Q: What is the target, and where does the binder sit?

A: It is the calcium/calmodulin-dependent protein kinase type II alpha chain from Apocrita, possibly just one domain of it. A 69-residue minibinder lies against a site of helices and loops, where hydrophobic side chains mix with polar and charged ones. All structures and outcomes here are computed rather than measured, with each change judged by how a prediction rates the interface.

Q: Here is the target sequence: MPIVLFSLINNLSTIPARRQEIIKMTEQLIESINTGDFEAYTKICDPHLTAFEPEALGNLVEGMDFHKFYFDNVLGKNCKAVNTTILNPHVHLLGEDAACIAYVRLTQYMDKQGVAHTHQSEESRVWHKRDNKWQNVHFHRSAVTGPSPFTYNHK

And here is the starting binder, the initial parent sequence: MSIEQIDRMKEQFFAFARRNNDRQMILAIARLAYGEAERFAQETDDPADRARAEEIMREVERERRRALQ

A model of the two together, with the target as the first chain:
């Protein structure tokens, strides 16, 4: 391999490249959700993944059981995602084997009547590299919410 | 979704709730199961399927209460 190829390989470990790797892993995870591919999802996630998300209604979920139920019975059953965008991701590198990513996720989908909609969620995900493999170990997903109770509009 | 898929979903919840004592997981999964059965009942044009889905909603709620006591 010429010196140029060694440079390109080493550039994959630079700070910009390492941040891009986390963004790519996050995109792959989201694609597994959009396509309903639970096998791919479990390969990207730690088996003891923890999560807060709106579908769990304030309950902390652990492991794969909640997500398997969701993939089997809920995901894609009533509408299908057409496009998903990760908006303005920020990656915090926490040493060489951990990272946190925060972003806004926009999902464009079609309902049963063929009408297009956009759903926004806010997400933070913690990634851990073990045995040279990045896995999602925790995430927090929220839906867009109204103002706080102290400035709340009752419309 | 079909009523057979809703029934299989109910059985999946029952199997989970009977083998596990994680209260947060039981609550979370029960709410998914109830919600999907409810959506099916609201959207179906078949009165028999609607009645079955409504019974499934009641079965899920009873199992949730049993499992969390």

What happens when the binder takes p.Gln12Val and p.Arg31Ile together?

A: Gln12, in the first helix, touches the target's Phe69 and hydrogen-bonds to Asp72 and Asn73. Arg31, in the second, rests on the target's Leu57. Predicted affinity decreases. Val12 touches Phe69 and Asn73, Ile31 touches Ala56 and Leu57, and the binder's Gln24 loses its hydrogen bond to the target's Leu60 backbone. Valine cannot replace glutamine's hydrogen bonds, a plausible cost, though neither change is isolated.

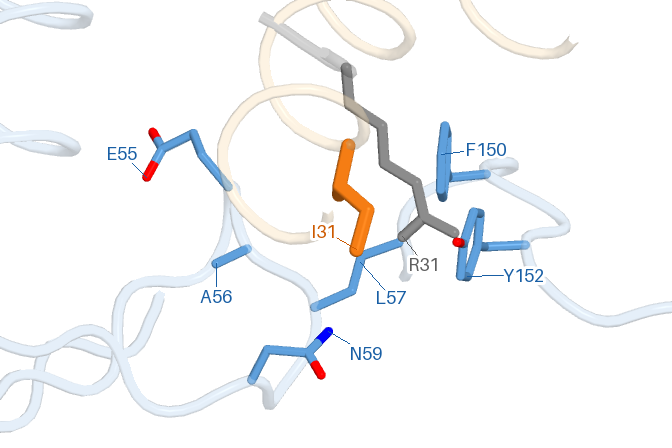
The p.Arg31Ile change near target Ala56 and Leu57, with the old side chain gray, the new one orange and target residues blue. Throughout, dashed lines are the polar contacts of just the one model drawn; only those that persist from model to model count as bonds in the text.

Q: What about p.Ala28Glu?

A: Ala28, in the binder's second helix, sits against the target's Ala56 and Phe66. This mutant scores far below the parent sequence and has no reliable placement on the target. A larger, charged side chain probably fits poorly in this tight, nonpolar spot.

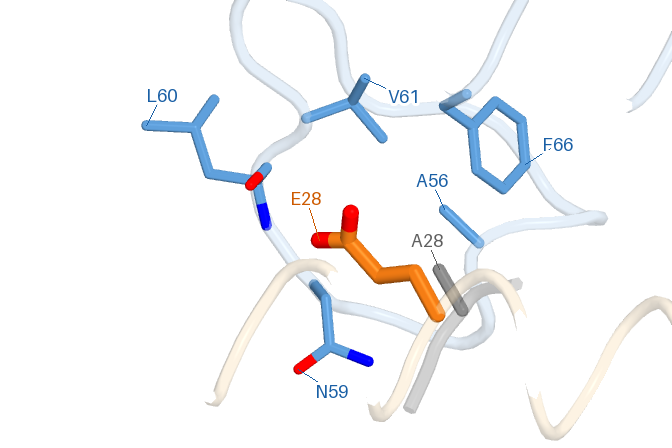
The p.Ala28Glu change, with target Ala56, Val61 and Phe66.

Q: And p.Glu54Gln?

A: The binder's Glu54, in the third helix, makes no lasting contact with the target. The change is predicted to be tolerated, with essentially no effect. Gln54 also stays clear, which likely explains why the charge matters so little. The parent sequence stays as it is.

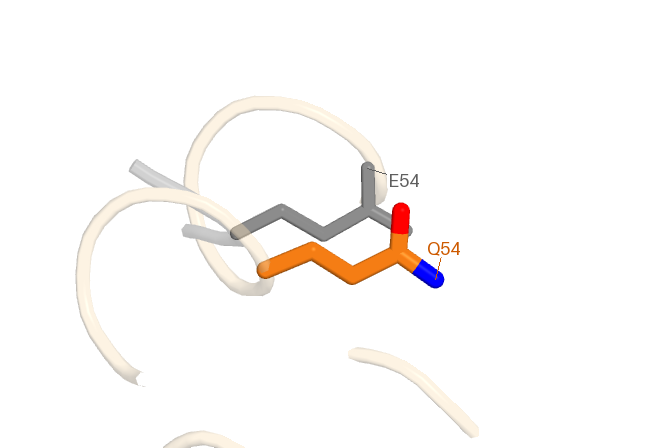
The p.Glu54Gln change, with no target residue near enough to draw.

Q: How does p.Asn20Ser with p.Ile29Ala fare?

A: The binder's Asn20 lies in a loop without steady target contact, while Ile29, in the second helix, meets the target's Phe66 and Phe69. The modelled interface deteriorates. Ser20 makes no steady contact either, and Ala29 keeps only Phe69, a ring that the binder's Met9 and Gln12 no longer touch. Lost hydrophobic bulk at position 29 is the likelier cause, but the pairing leaves that open.

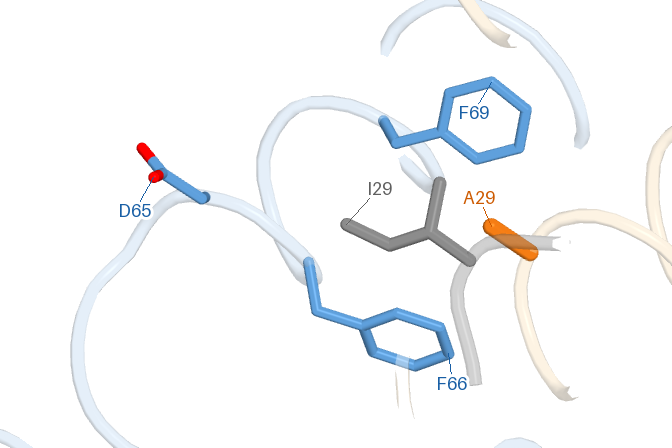
The p.Ile29Ala change, with target Asp65, Phe66 and Phe69.

Q: What does p.Arg31His do alone?

A: The binder's Arg31 leans on Leu57 in a target loop. Predicted affinity increases, and this mutant becomes the parent sequence. His31 touches the same leucine, so the contacts do not explain the gain. Perhaps a compact ring settles there more readily than a long, flexible, charged side chain.

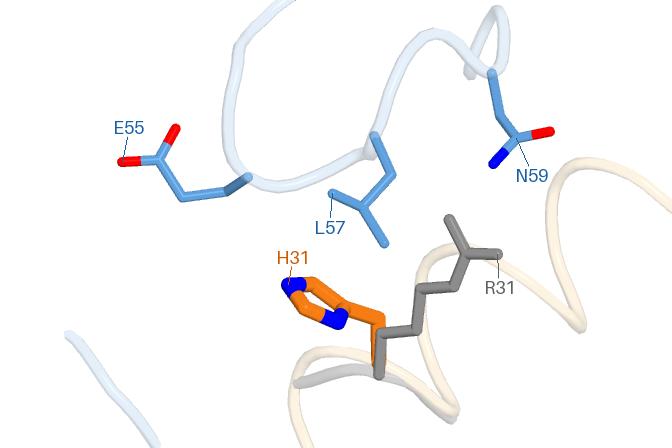
The p.Arg31His change, with target Glu55, Leu57 and Asn59.

Q: What comes of p.Met1Ala with p.Ala28Tyr?

A: Met1, at the binder's tip, touches the target's Lys77, and Ala28 faces its Ala56 and Phe66. Together the changes are predicted to be severely damaging, and no dependable bound arrangement emerges. Crowding by tyrosine would fit the glutamate result at position 28, although losing Met1 may contribute.

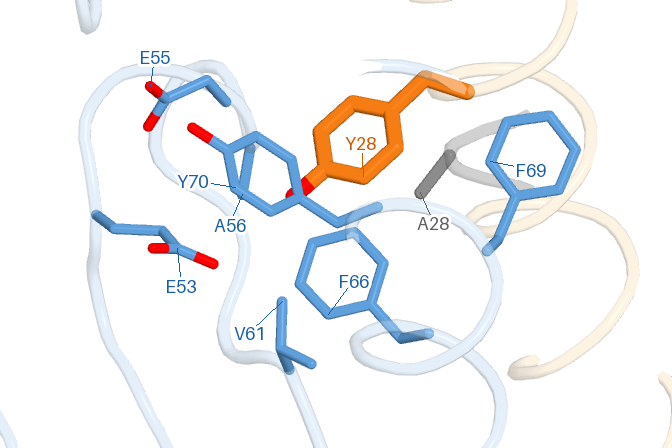
The p.Ala28Tyr change, with target Ala56, Phe66 and Tyr70.

Q: How about p.Glu36Gln?

A: Glu36, in the binder's second helix, touches the target's Val74 and hydrogen-bonds to Asn78. The change is predicted to diminish binding. Gln36 keeps Val74 but turns to Asn73, hydrogen-bonding to its backbone, and the binder's Met25 loses touch with the target's Asp65. The carboxylate may suit this polar edge, near the target's Lys77, better than a neutral amide.

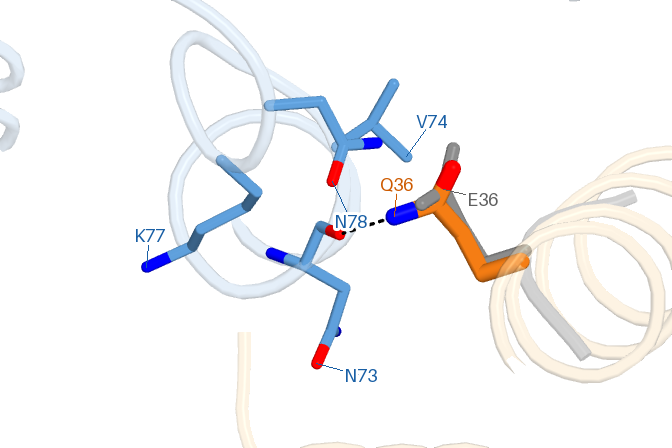
The p.Glu36Gln change, with target Asn73, Val74, Lys77 and Asn78.

Q: And p.Ile29Pro?

A: The binder's Ile29 lies against the target's Phe66 and Phe69. The modelled interface deteriorates sharply, leaving the binder's position uncertain. Proline lacks the backbone hydrogen that a helix needs, so it probably distorts the second helix while also removing isoleucine's packing.

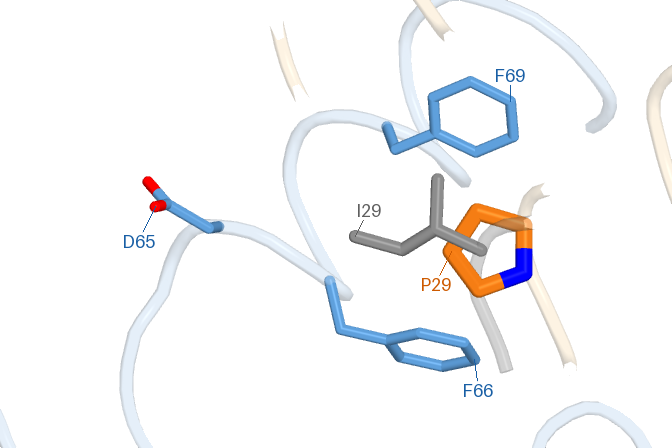
The p.Ile29Pro change, with target Asp65, Phe66 and Phe69.

Q: What is the result of p.Leu32Phe with p.Arg39Tyr?

A: Leu32, in the binder's second helix, nestles among the target's Glu55, Phe66, Phe69, Tyr70 and Val74. Farther along, Arg39 touches the target's Asn78. Predicted affinity decreases steeply, and the complex cannot be modelled with confidence. A rigid ring may be too bulky for leucine's place, but the tyrosine could also be responsible.

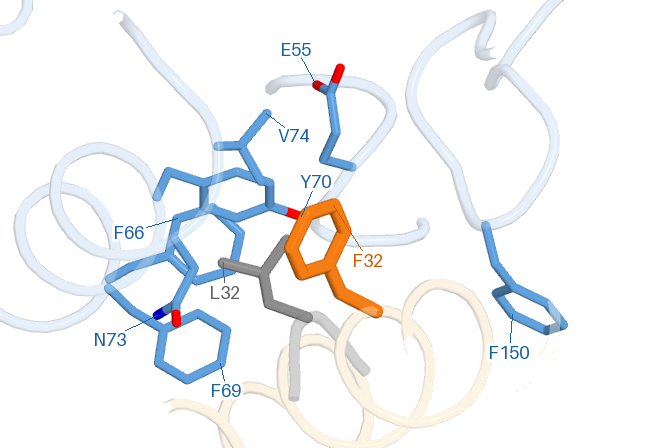
The p.Leu32Phe change, with target Phe66, Phe69, Tyr70 and Val74.

Q: What about p.Gln12Arg?

A: The binder's Gln12 rests on the target's Phe69 and hydrogen-bonds to Asp72 and Asn73. The mutant scores below the parent sequence. Arg12 keeps Phe69 and the bond to Asn73 but, despite its positive charge, fails to engage Asp72. Valine also lacked that bond, suggesting that glutamine's length and amide fit this spot.

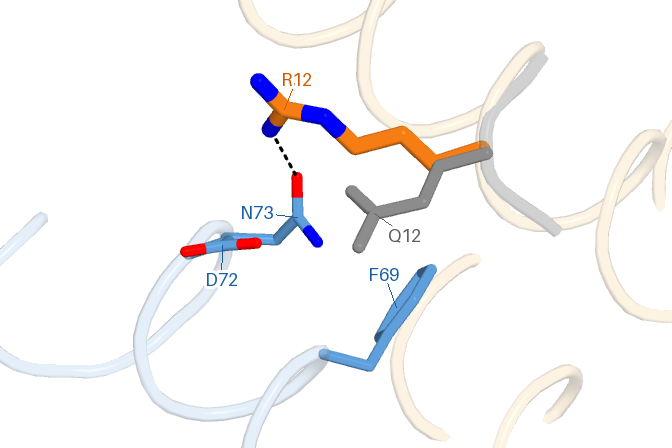
The p.Gln12Arg change, with target Phe69, Asp72 and Asn73.

Q: How does the binder respond to p.Phe16Ile with p.Asn20Ser?

A: Phe16, in its first helix, touches the target's Asp65, while Asn20 has no regular partner on the target. The pair is predicted to be advantageous, and both changes enter the parent sequence. Ile16 still touches Asp65, and Ser20 remains free. Elsewhere, the binder's Ile29 gains Asp65 and its Asp22 approaches the like-charged Glu62, while its Met25, Leu32 and Glu36 let go of Phe66, Glu55 and Asn78, respectively. These shifts offer no clear explanation, and neither change can take the credit alone.

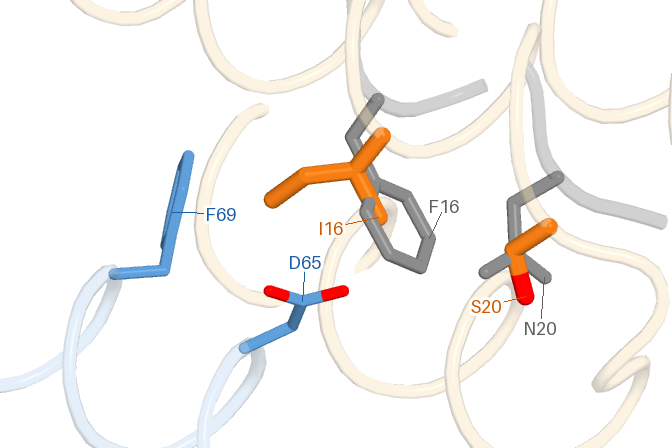
The p.Phe16Ile and p.Asn20Ser changes, with target Asp65 and Phe69.

Q: And p.Leu32Phe with p.Glu36Ile?

A: The binder's Leu32 now touches the target's Phe66, Phe69 and Val74, and Glu36 touches Val74. This mutant is predicted to diminish binding greatly. Phe32 additionally reaches Glu55, Tyr70 and Thr151, and Ile36 moves to Asn73, but the binder's Phe13 and Ala33 both lose Phe69. The ring may wedge the surfaces apart. That fits both Phe32 mutants, though each carries another change, and position 36 is sensitive by itself.

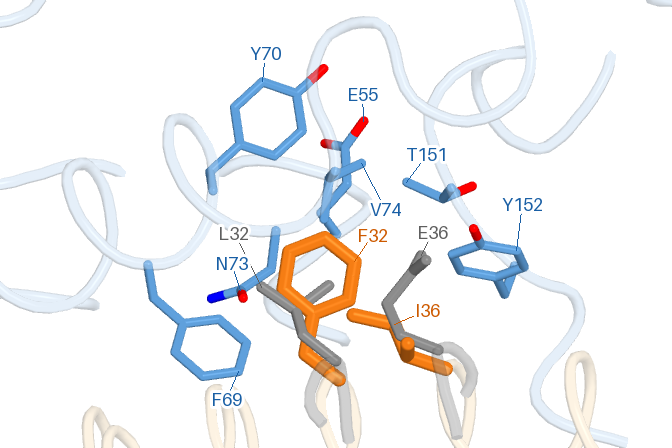
The p.Leu32Phe and p.Glu36Ile changes, with target Phe69, Tyr70, Asn73 and Val74.

Q: What does p.Leu32Met do?

A: The binder's Leu32 again starts against the target's Phe66, Phe69 and Val74. Predicted affinity is about unchanged, so the parent sequence keeps leucine. Met32 holds those contacts and adds Tyr70. Being flexible, hydrophobic and similar in size, it can probably adapt to the same space.

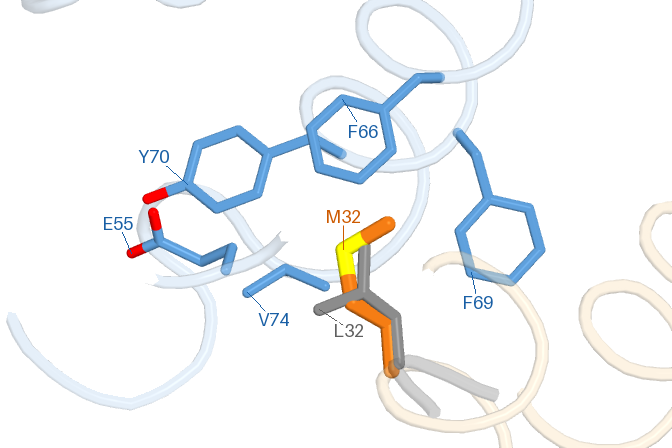
The p.Leu32Met change, with target Phe66, Phe69, Tyr70 and Val74.

Q: What happens with p.Met25Lys?

A: Met25, early in the binder's second helix, touches the target's Val61 and Asp65. The modelled interface improves, and the change joins the parent sequence. Lys25 still lies against Asp65 and forms salt bridges with it and Glu62. Matching this acidic patch with a positive charge apparently outweighs losing the Val61 contact and the hydrogen bond from the binder's Gln24 to the Leu60 backbone.

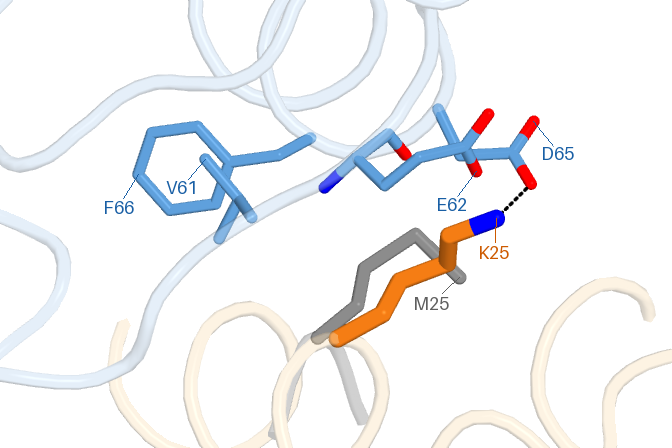
The p.Met25Lys change, with target Val61, Glu62, Asp65 and Phe66.

Q: How about p.Ile29Phe?

A: The binder's Ile29 now meets the target's Asp65, Phe66 and Phe69. The change is predicted to be highly damaging, with no trustworthy docking. Phenylalanine probably overfills the space. Together with the alanine and proline mutants, this suggests a need for a medium-sized hydrophobic residue compatible with a helix.

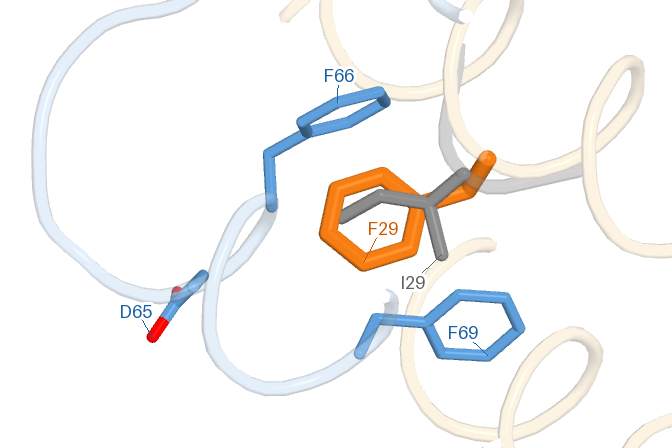
The p.Ile29Phe change, with target Asp65, Phe66 and Phe69.

Q: And p.Ala28Lys?

A: The binder's Ala28 still sits against the target's Ala56 and Phe66. The mutant scores far below the parent sequence. Lys28 keeps both, reaches Asn59 and Val61, and hydrogen-bonds to the Ala56 backbone. However, the binder's Ile16 loses Asp65, Gln24 loses Leu60, and Lys25 loses its salt bridge to Glu62. Since acidic, aromatic and basic replacements all fare badly, size is the likely problem.

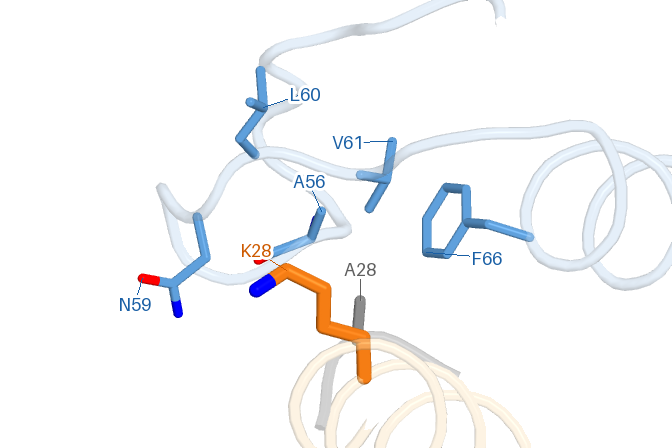
The p.Ala28Lys change, with target Ala56, Asn59, Val61 and Phe66.

Q: Which design is best overall?

A: The one carrying p.Phe16Ile, p.Asn20Ser, p.Met25Lys and p.Arg31His. It scores far above the start, with a confidently predicted interface.

Its sequence is: MSIEQIDRMKEQFFAIARRSNDRQKILAIAHLAYGEAERFAQETDDPADRARAEEIMREVERERRRALQ

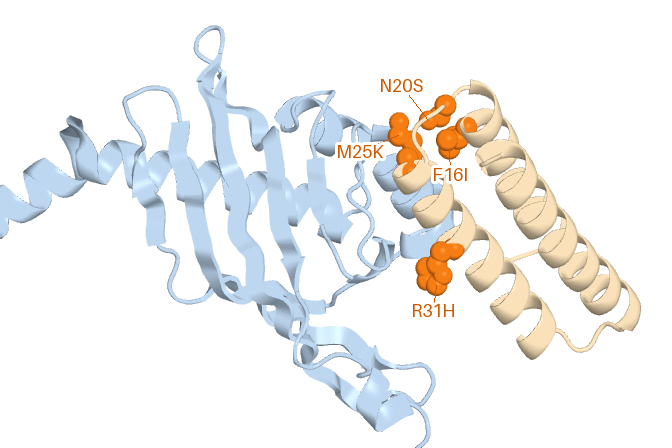
The whole final complex, with the target pale blue, the binder pale orange and side chains differing from the start as orange spheres.

Q: What does this target want from a binder?

A: The predictions favor close hydrophobic packing around the target's Phe66 and Phe69. On the binder, that means a tiny Ala28, a medium-sized Ile29 and leucine or methionine at 32, with Met9, Phe13 and Ala33 also covering Phe69.

Around that core, they favor Gln12 for hydrogen bonds to the target's Asp72 and Asn73, His31 against Leu57, and Glu36 beside Val74. Lys25 suits the acidic Glu62 and Asp65, while the binder's untested Arg19 and Glu43 form salt bridges with Asp65 and Lys112, respectively. Ile16 and Ser20 are supported only as a pair.

The predictions argue against enlarging position 28, putting proline or an aromatic ring at 29, removing the charge at 36, and probably shrinking 29 or placing phenylalanine at 32. Extra contacts from a bigger side chain do not appear to help when they displace its neighbours.